# Shaping a nanobody against an F5/8 type C domain

How does a binder grip a surface made largely of aliphatic side chains and exposed loop backbone? Nonpolar groups offer packing but little direction, while backbone hydrogen bonds need partners at particular distances and angles. That is the problem at this site on an F5/8 type C domain-containing protein from Eumalacostraca.

The target sequence: MLSISMMTSLIPSSECRVSSVLQRNVKEVGKQFMFDNNPSTCWNSDQGSPQWVAFKWTEKVIPISILATFQREFLLLQGGFCGGRDTAIQVWNDDTEKWAELCPWYLEDSGSEQQLLLPAGVLTSRLRLFFPSSTDFFGRIIMYKLEVSGSKS

The starting nanobody: EVQLVESGGGVVQPGGSLRLSCAASGFTASKYNFYWYRQAAGIERELIASILVTDFQSYVDSVKGRFTISRDNSENTMYLQMNSLRAEDTGLYYCAARPNDSKIPPGDLPIYWGQGTLVTVSS

A model of the two together, with the target as the first chain:
Amino acid sequence: MLSISMMTSLIPSSECRVSSVLQRNVKEVGKQFMFDNNPSTCWNSDQGSPQWVAFKWTEKVIPISILATFQREFLLLQGGFCGGRDTAIQVWNDDTEKWAELCPWYLEDSGSEQQLLLPAGVLTSRLRLFFPSSTDFFGRIIMYKLEVSGSKS
Amino acid sequence: EVQLVESGGGVVQPGGSLRLSCAASGFTASKYNFYWYRQAAGIERELIASILVTDFQSYVDSVKGRFTISRDNSENTMYLQMNSLRAEDTGLYYCAARPNDSKIPPGDLPIYWGQGTLVTVSS
């Protein structure tokens, strides 16, 4: 394989959307705080399930890996604010006009950075992290960092 | 020994169709992701279609709707159906296969290449 496509961040060329923001407070806990390289700022979803983060590109890309950092529990006997073990990475299927599951992500309920390696050679213009549940009882997701890396086609 | 052998290339007129085949041997096809790449003169080899072990298919925009990747695991063979061919589709077409293993970074998995089959679209 010619490997001239060095892995690079796909975030700058993307349009990002999220399912919700806590009390619609985009200024304090909006989606942009997943991408500012500041460990003190984060995206907070609102209560409820499901939650998601979606990316769109004007030209197809080949995603390779995802890195994310979630909020750990604040108190003993509580869960954190991480996606549940039923978390999935989805891509848009233009033929069916539906999200298709690309692979599962078996997240740990942890504040540590977690990485998922995606199936190779998937060409897509739309990618979604889909959280049908959360380790938080109320369904919230809190994410301090999200990186999507891959190559441009 | 793992081998991929392409066939089905040839000369066709614009608007025509070709079906490429990629016969696999030395491994169980159902455990592999398959890909078609093409290489035009003076250009780096480009990924144009993929089919995962789950049968999820993806395509570059320039071939979407015209090309269809498929596989027949019982015959250990992958196909590329090319319809509505254009002059810019001319090039050397390679099939490729990579094991599906979620515990190993994709770049660390071996990739197997065929020898290529030439497609020429001209009047």

Residues are numbered sequentially along each chain, not by an antibody scheme. All structures and shifts in binding are computed by a model, not measured. Each candidate is built on and compared with the working design, the best so far.

Candidate 1. S50M+L52G alters two residues in the binder's CDR2 loop: Ser50 hydrogen-bonds to the backbone of target Gly121, and Leu52 rests on target Pro119 and Val122. Predicted affinity falls sharply, and no reliable pose emerges. Methionine may crowd the loop while glycine gives up packing, but their effects cannot be separated.

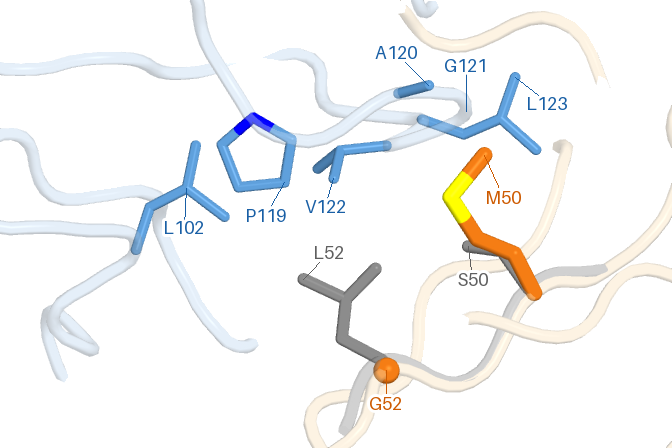
S50M+L52G overlaid on the earlier pose near target Pro119 to Leu123, with old side chains gray, new ones orange and target residues blue. In every panel, a dashed line is a polar contact in that particular model; only those that persist from model to model count as bonds in the text.

Candidate 2. S50I alone replaces the serine that bonds to target Gly121. The modelled interaction gets much weaker. The binder's placement is uncertain, but isoleucine plausibly adds bulk where a small hydroxyl fits.

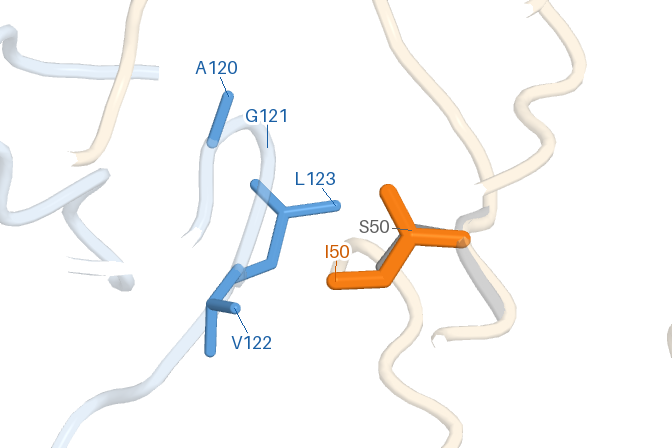
S50I overlaid on the earlier pose, beside target Gly121 and Val122.

Candidate 3. Y35E+F56Y changes two aromatics. Tyr35, in CDR1, hydrogen-bonds to target Ala120's backbone and covers Ala120 and Gly121, while Phe56 lies against target Val91 and Ala100. The pair is predicted to destabilize the complex greatly, leaving no dependable pose. Both changes bring polarity to nonpolar contacts, so either could be responsible.

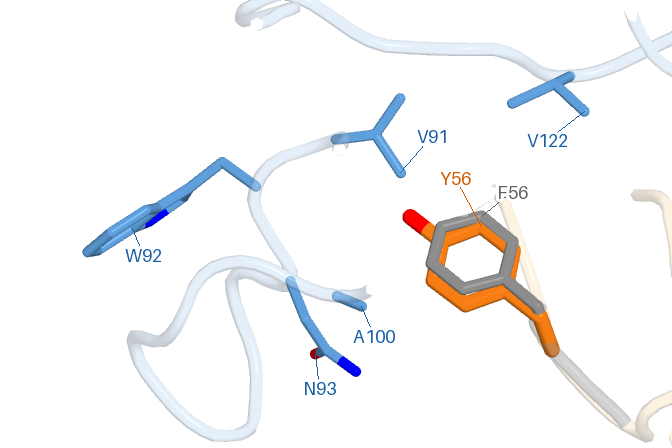
F56Y overlaid on the earlier pose, near target Val91, Asn93 and Ala100.

Candidate 4. L52F puts a ring in place of the leucine touching target Pro119 and Val122. Predicted affinity drops steeply. The new contacts are unclear, though phenylalanine may be too broad and rigid for this spot.

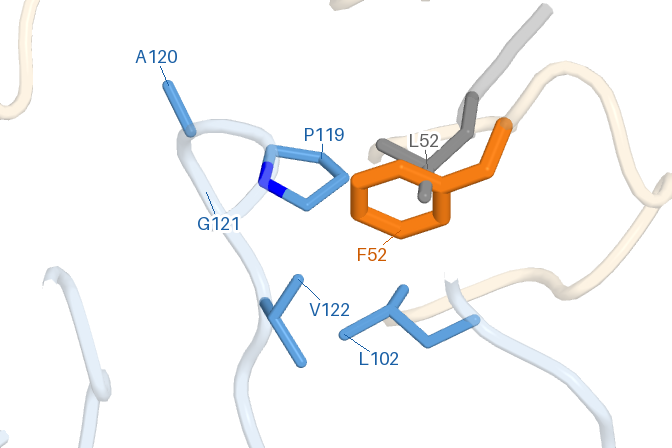
L52F beside target Leu102, Pro119 and Val122.

Candidate 5. S50A removes just the hydroxyl that reaches target Gly121. The result is a far weaker modelled interaction, without a settled pose. Since alanine is too small to crowd anything, the hydrogen bond itself probably matters.

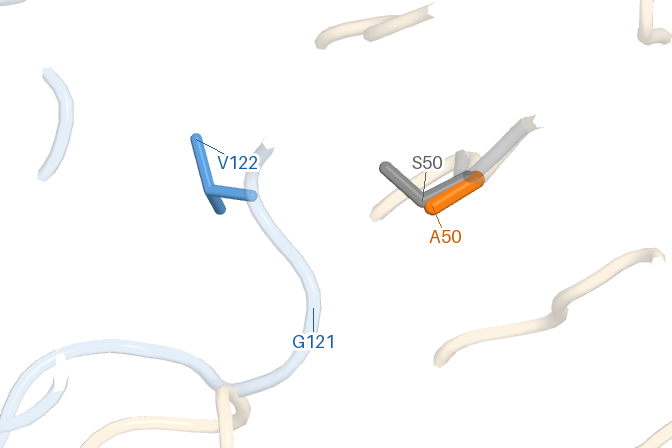
S50A overlaid on the earlier pose, next to target Gly121 and Val122.

Candidate 6. S58G+Y59E changes Ser58, which touches target Leu123 and hydrogen-bonds to its backbone, and Tyr59, whose own backbone bonds to target Lys60. Predicted affinity falls a long way, and the binder cannot be placed reliably. Losing the serine hydroxyl is one possible cause, though the glutamate may contribute.

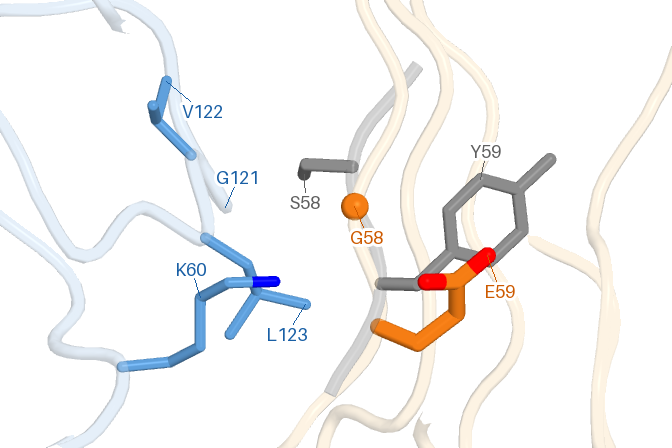
S58G+Y59E with target Lys60, Val122 and Leu123.

Candidate 7. Y35F keeps the ring over target Ala120 and Gly121 but deletes its hydroxyl. This is predicted to destabilize the complex. The ring still packs, but the bond to Ala120 is gone, which likely explains the loss. Elsewhere, binder Pro106 meets target Ile64, and binder Phe56 leaves target Ala100.

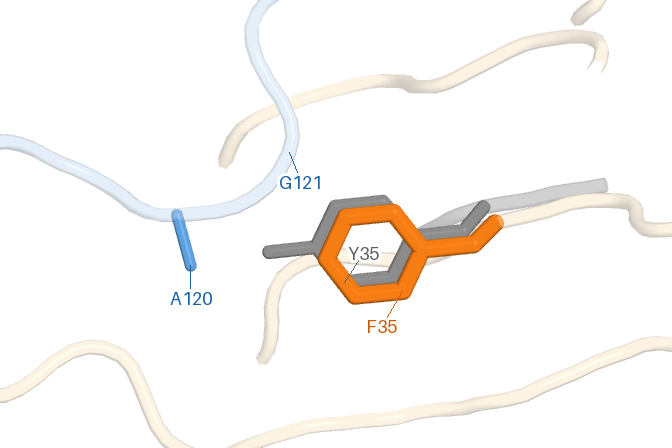
Y35F against target Ala120 and Gly121.

Candidate 8. F56I+I104E replaces the ring on target Val91 and Ala100, along with CDR3's Ile104, which has no lasting target contact. The modelled interaction weakens greatly. No trustworthy pose shows why, but isoleucine at 56 may cover the patch less well than a flat ring.

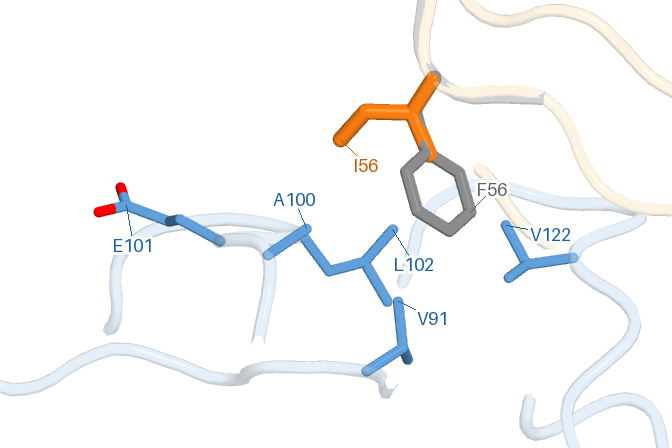
F56I overlaid on the earlier pose, near target Val91, Ala100 and Val122.

Candidate 9. L52N swaps the leucine on target Pro119 and Val122 for a polar residue of similar size. Predicted affinity falls. The pose is uncertain, but an amide is probably a poor partner for these hydrocarbon side chains.

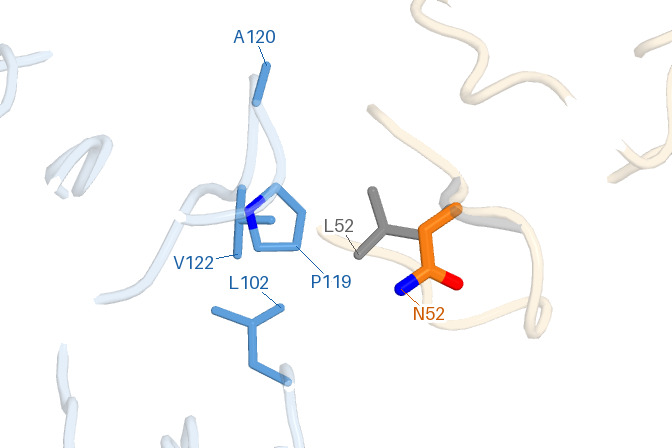
L52N overlaid on the earlier pose, beside target Pro119 and Val122.

Candidate 10. F56A+I104L trims away the ring touching target Val91 and Ala100 and exchanges the unengaged Ile104 for its isomer. A large destabilization is predicted, with no clear binding geometry. Lost ring packing seems the likelier cause, although neither change is tested alone.

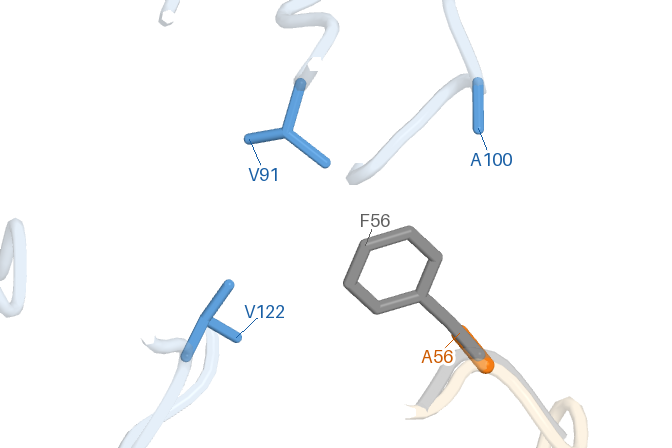
F56A overlaid on the earlier pose, with target Val91, Ala100 and Val122.

Candidate 11. S50D+Y59H changes the serine bonded to target Gly121 and the tyrosine whose backbone meets target Lys60. The modelled interaction becomes much weaker, and the pose is unresolved. Charged aspartate cannot donate a hydrogen bond as serine does, which may be the trouble.

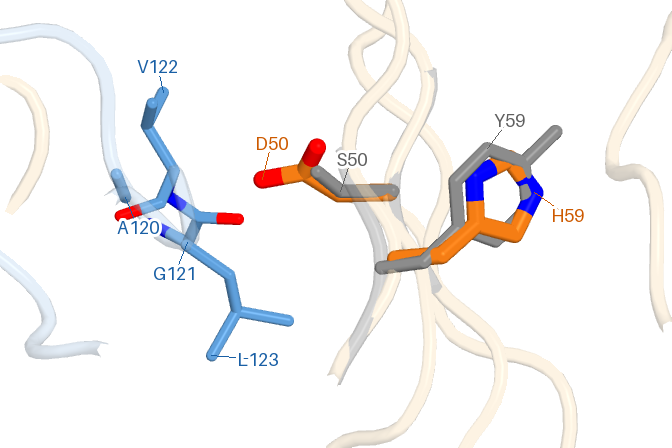
S50D+Y59H overlaid on the earlier pose, along target Ala120 to Leu123.

Candidate 12. Y59H+R98L combines the same replacement near target Lys60 with a change to CDR3's Arg98, which leans on target Ala120. Predicted affinity rises, and this becomes the working design. His59 keeps the backbone bond, Leu98 only grazes Ala120, and binder Pro106 reaches target Ile64. Salt bridges from binder Asp61 to target Lys60 and from binder Lys64 to target Asp95 disappear. These contacts do not readily explain the gain.

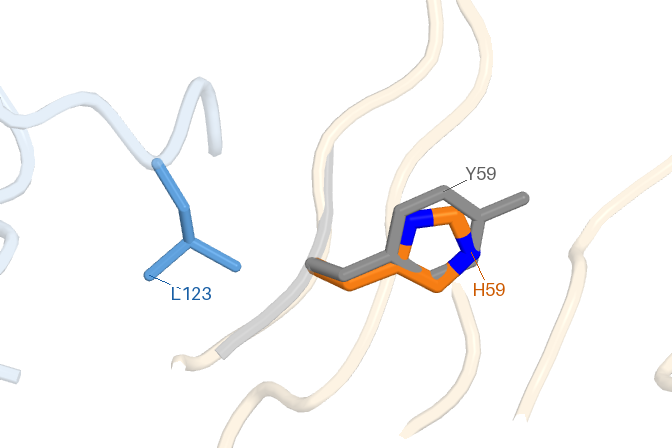
Y59H near target Leu123.

Candidate 13. N100A+I104G shrinks two CDR3 residues: Asn100 has no steady partner on the target, and Ile104 now just brushes target Leu117. The pair is predicted to stabilize the complex and is carried forward. Binder Ala100 stays unengaged, but Gly104 forms a backbone-to-backbone hydrogen bond with target Leu118. Binder Lys103 settles on target Leu117 and Leu118, and Pro105 takes over from Pro106 against target Ile64. Glycine may let the loop approach more closely, though the credit belongs to the pair.

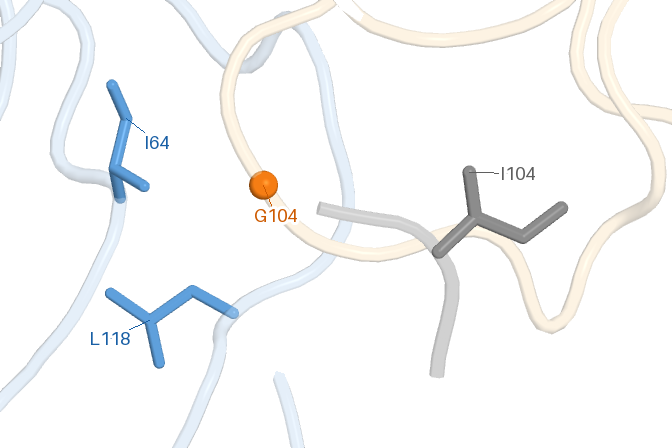
I104G near target Ile64 and Leu118, with the old binder overlaid on the new pose.

Candidate 14. Y35S+K103L replaces the tyrosine on target Ala120 and Gly121 and the lysine along target Leu117 and Leu118. Predicted affinity falls heavily. Ser35 makes no lasting contact, Leu103 touches target Leu117 and Pro119, and binder Asp61 stops packing against target Lys60. Serine is probably too short to stand in for tyrosine, although the leucine's share is unknown.

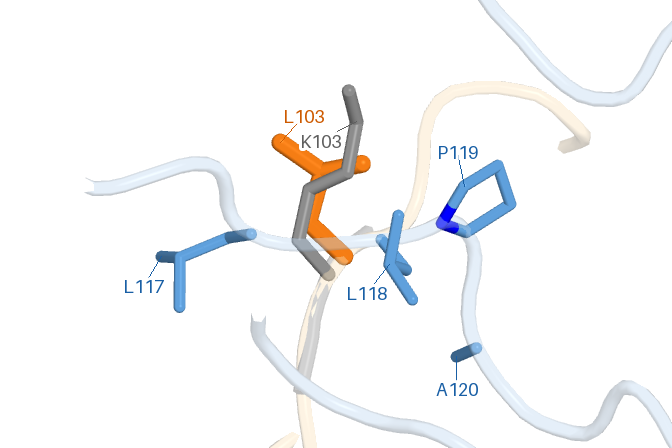
K103L beside target Leu117 to Ala120.

Candidate 15. F56T+K103W changes Phe56, now against target Val91, Asn93 and Ala100, and the lysine on target Leu117 and Leu118. The complex is predicted to be far less stable, and no convincing pose appears. Threonine may leave the patch uncovered, tryptophan may crowd CDR3, or both.

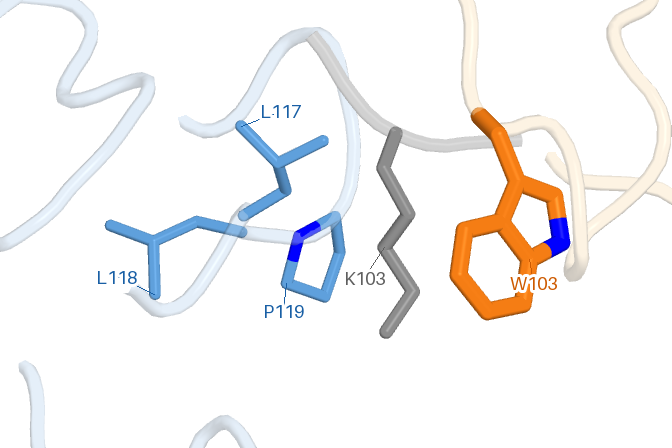
K103W overlaid on the earlier pose, near target Leu117, Leu118 and Pro119.

Candidate 16. P105D replaces the CDR3 proline resting on target Ile64. The modelled interaction gets stronger, so the change is kept. Asp105 still touches Ile64, and binder Pro106 gains contact with target Ala120. The aspartate forms no salt bridge, so the benefit may come from releasing proline's constraint on the backbone.

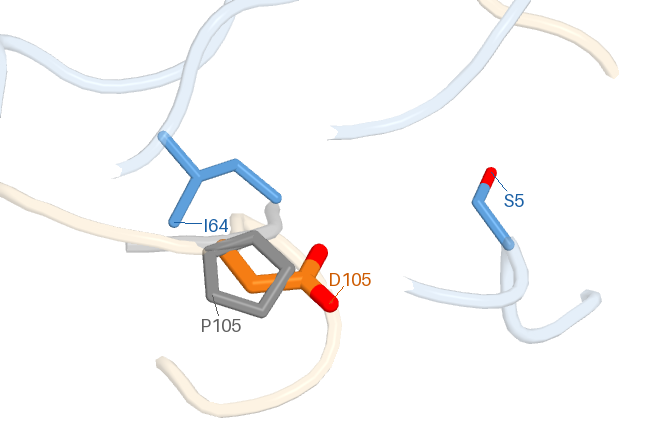
P105D with target Ser5 and Ile64.

The best design overall is candidate 16, which carries Y59H+R98L+N100A+I104G+P105D. Its predicted affinity is far above that of the start, and its interface is modelled with confidence.

Its sequence: EVQLVESGGGVVQPGGSLRLSCAASGFTASKYNFYWYRQAAGIERELIASILVTDFQSHVDSVKGRFTISRDNSENTMYLQMNSLRAEDTGLYYCAALPADSKGDPGDLPIYWGQGTLVTVSS

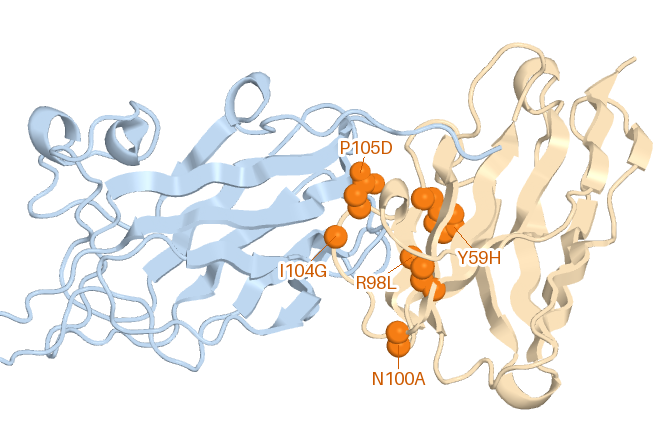
The whole final complex, with the target pale blue, the binder pale orange and side chains that differ from the start as orange spheres.

What does this target want from a binder? The predictions favor hydrogen bonds to its backbone between Leu118 and Leu123. Binder Tyr35 serves target Ala120, and binder Ser50 serves target Gly121; removing either hydroxyl alone lowers predicted affinity. Binder Ser58 plays a similar part at target Leu123, though it is changed only within a pair.

Around these bonds, the predictions favor fitted nonpolar packing: a medium aliphatic leucine at binder position 52 and, on the evidence of paired changes, phenylalanine at 56. In CDR3 they favor what appears to be a more pliable loop, with Lys103 lying along the target, Gly104 bonding through its backbone and aspartate replacing proline at 105. Binder His59, Leu98 and Ala100 belong to the favored combination, but their separate worth is unknown. The modelled results argue against bulk or charge at 50, a ring or an amide at 52, and shortening the aromatics at 35 and 56.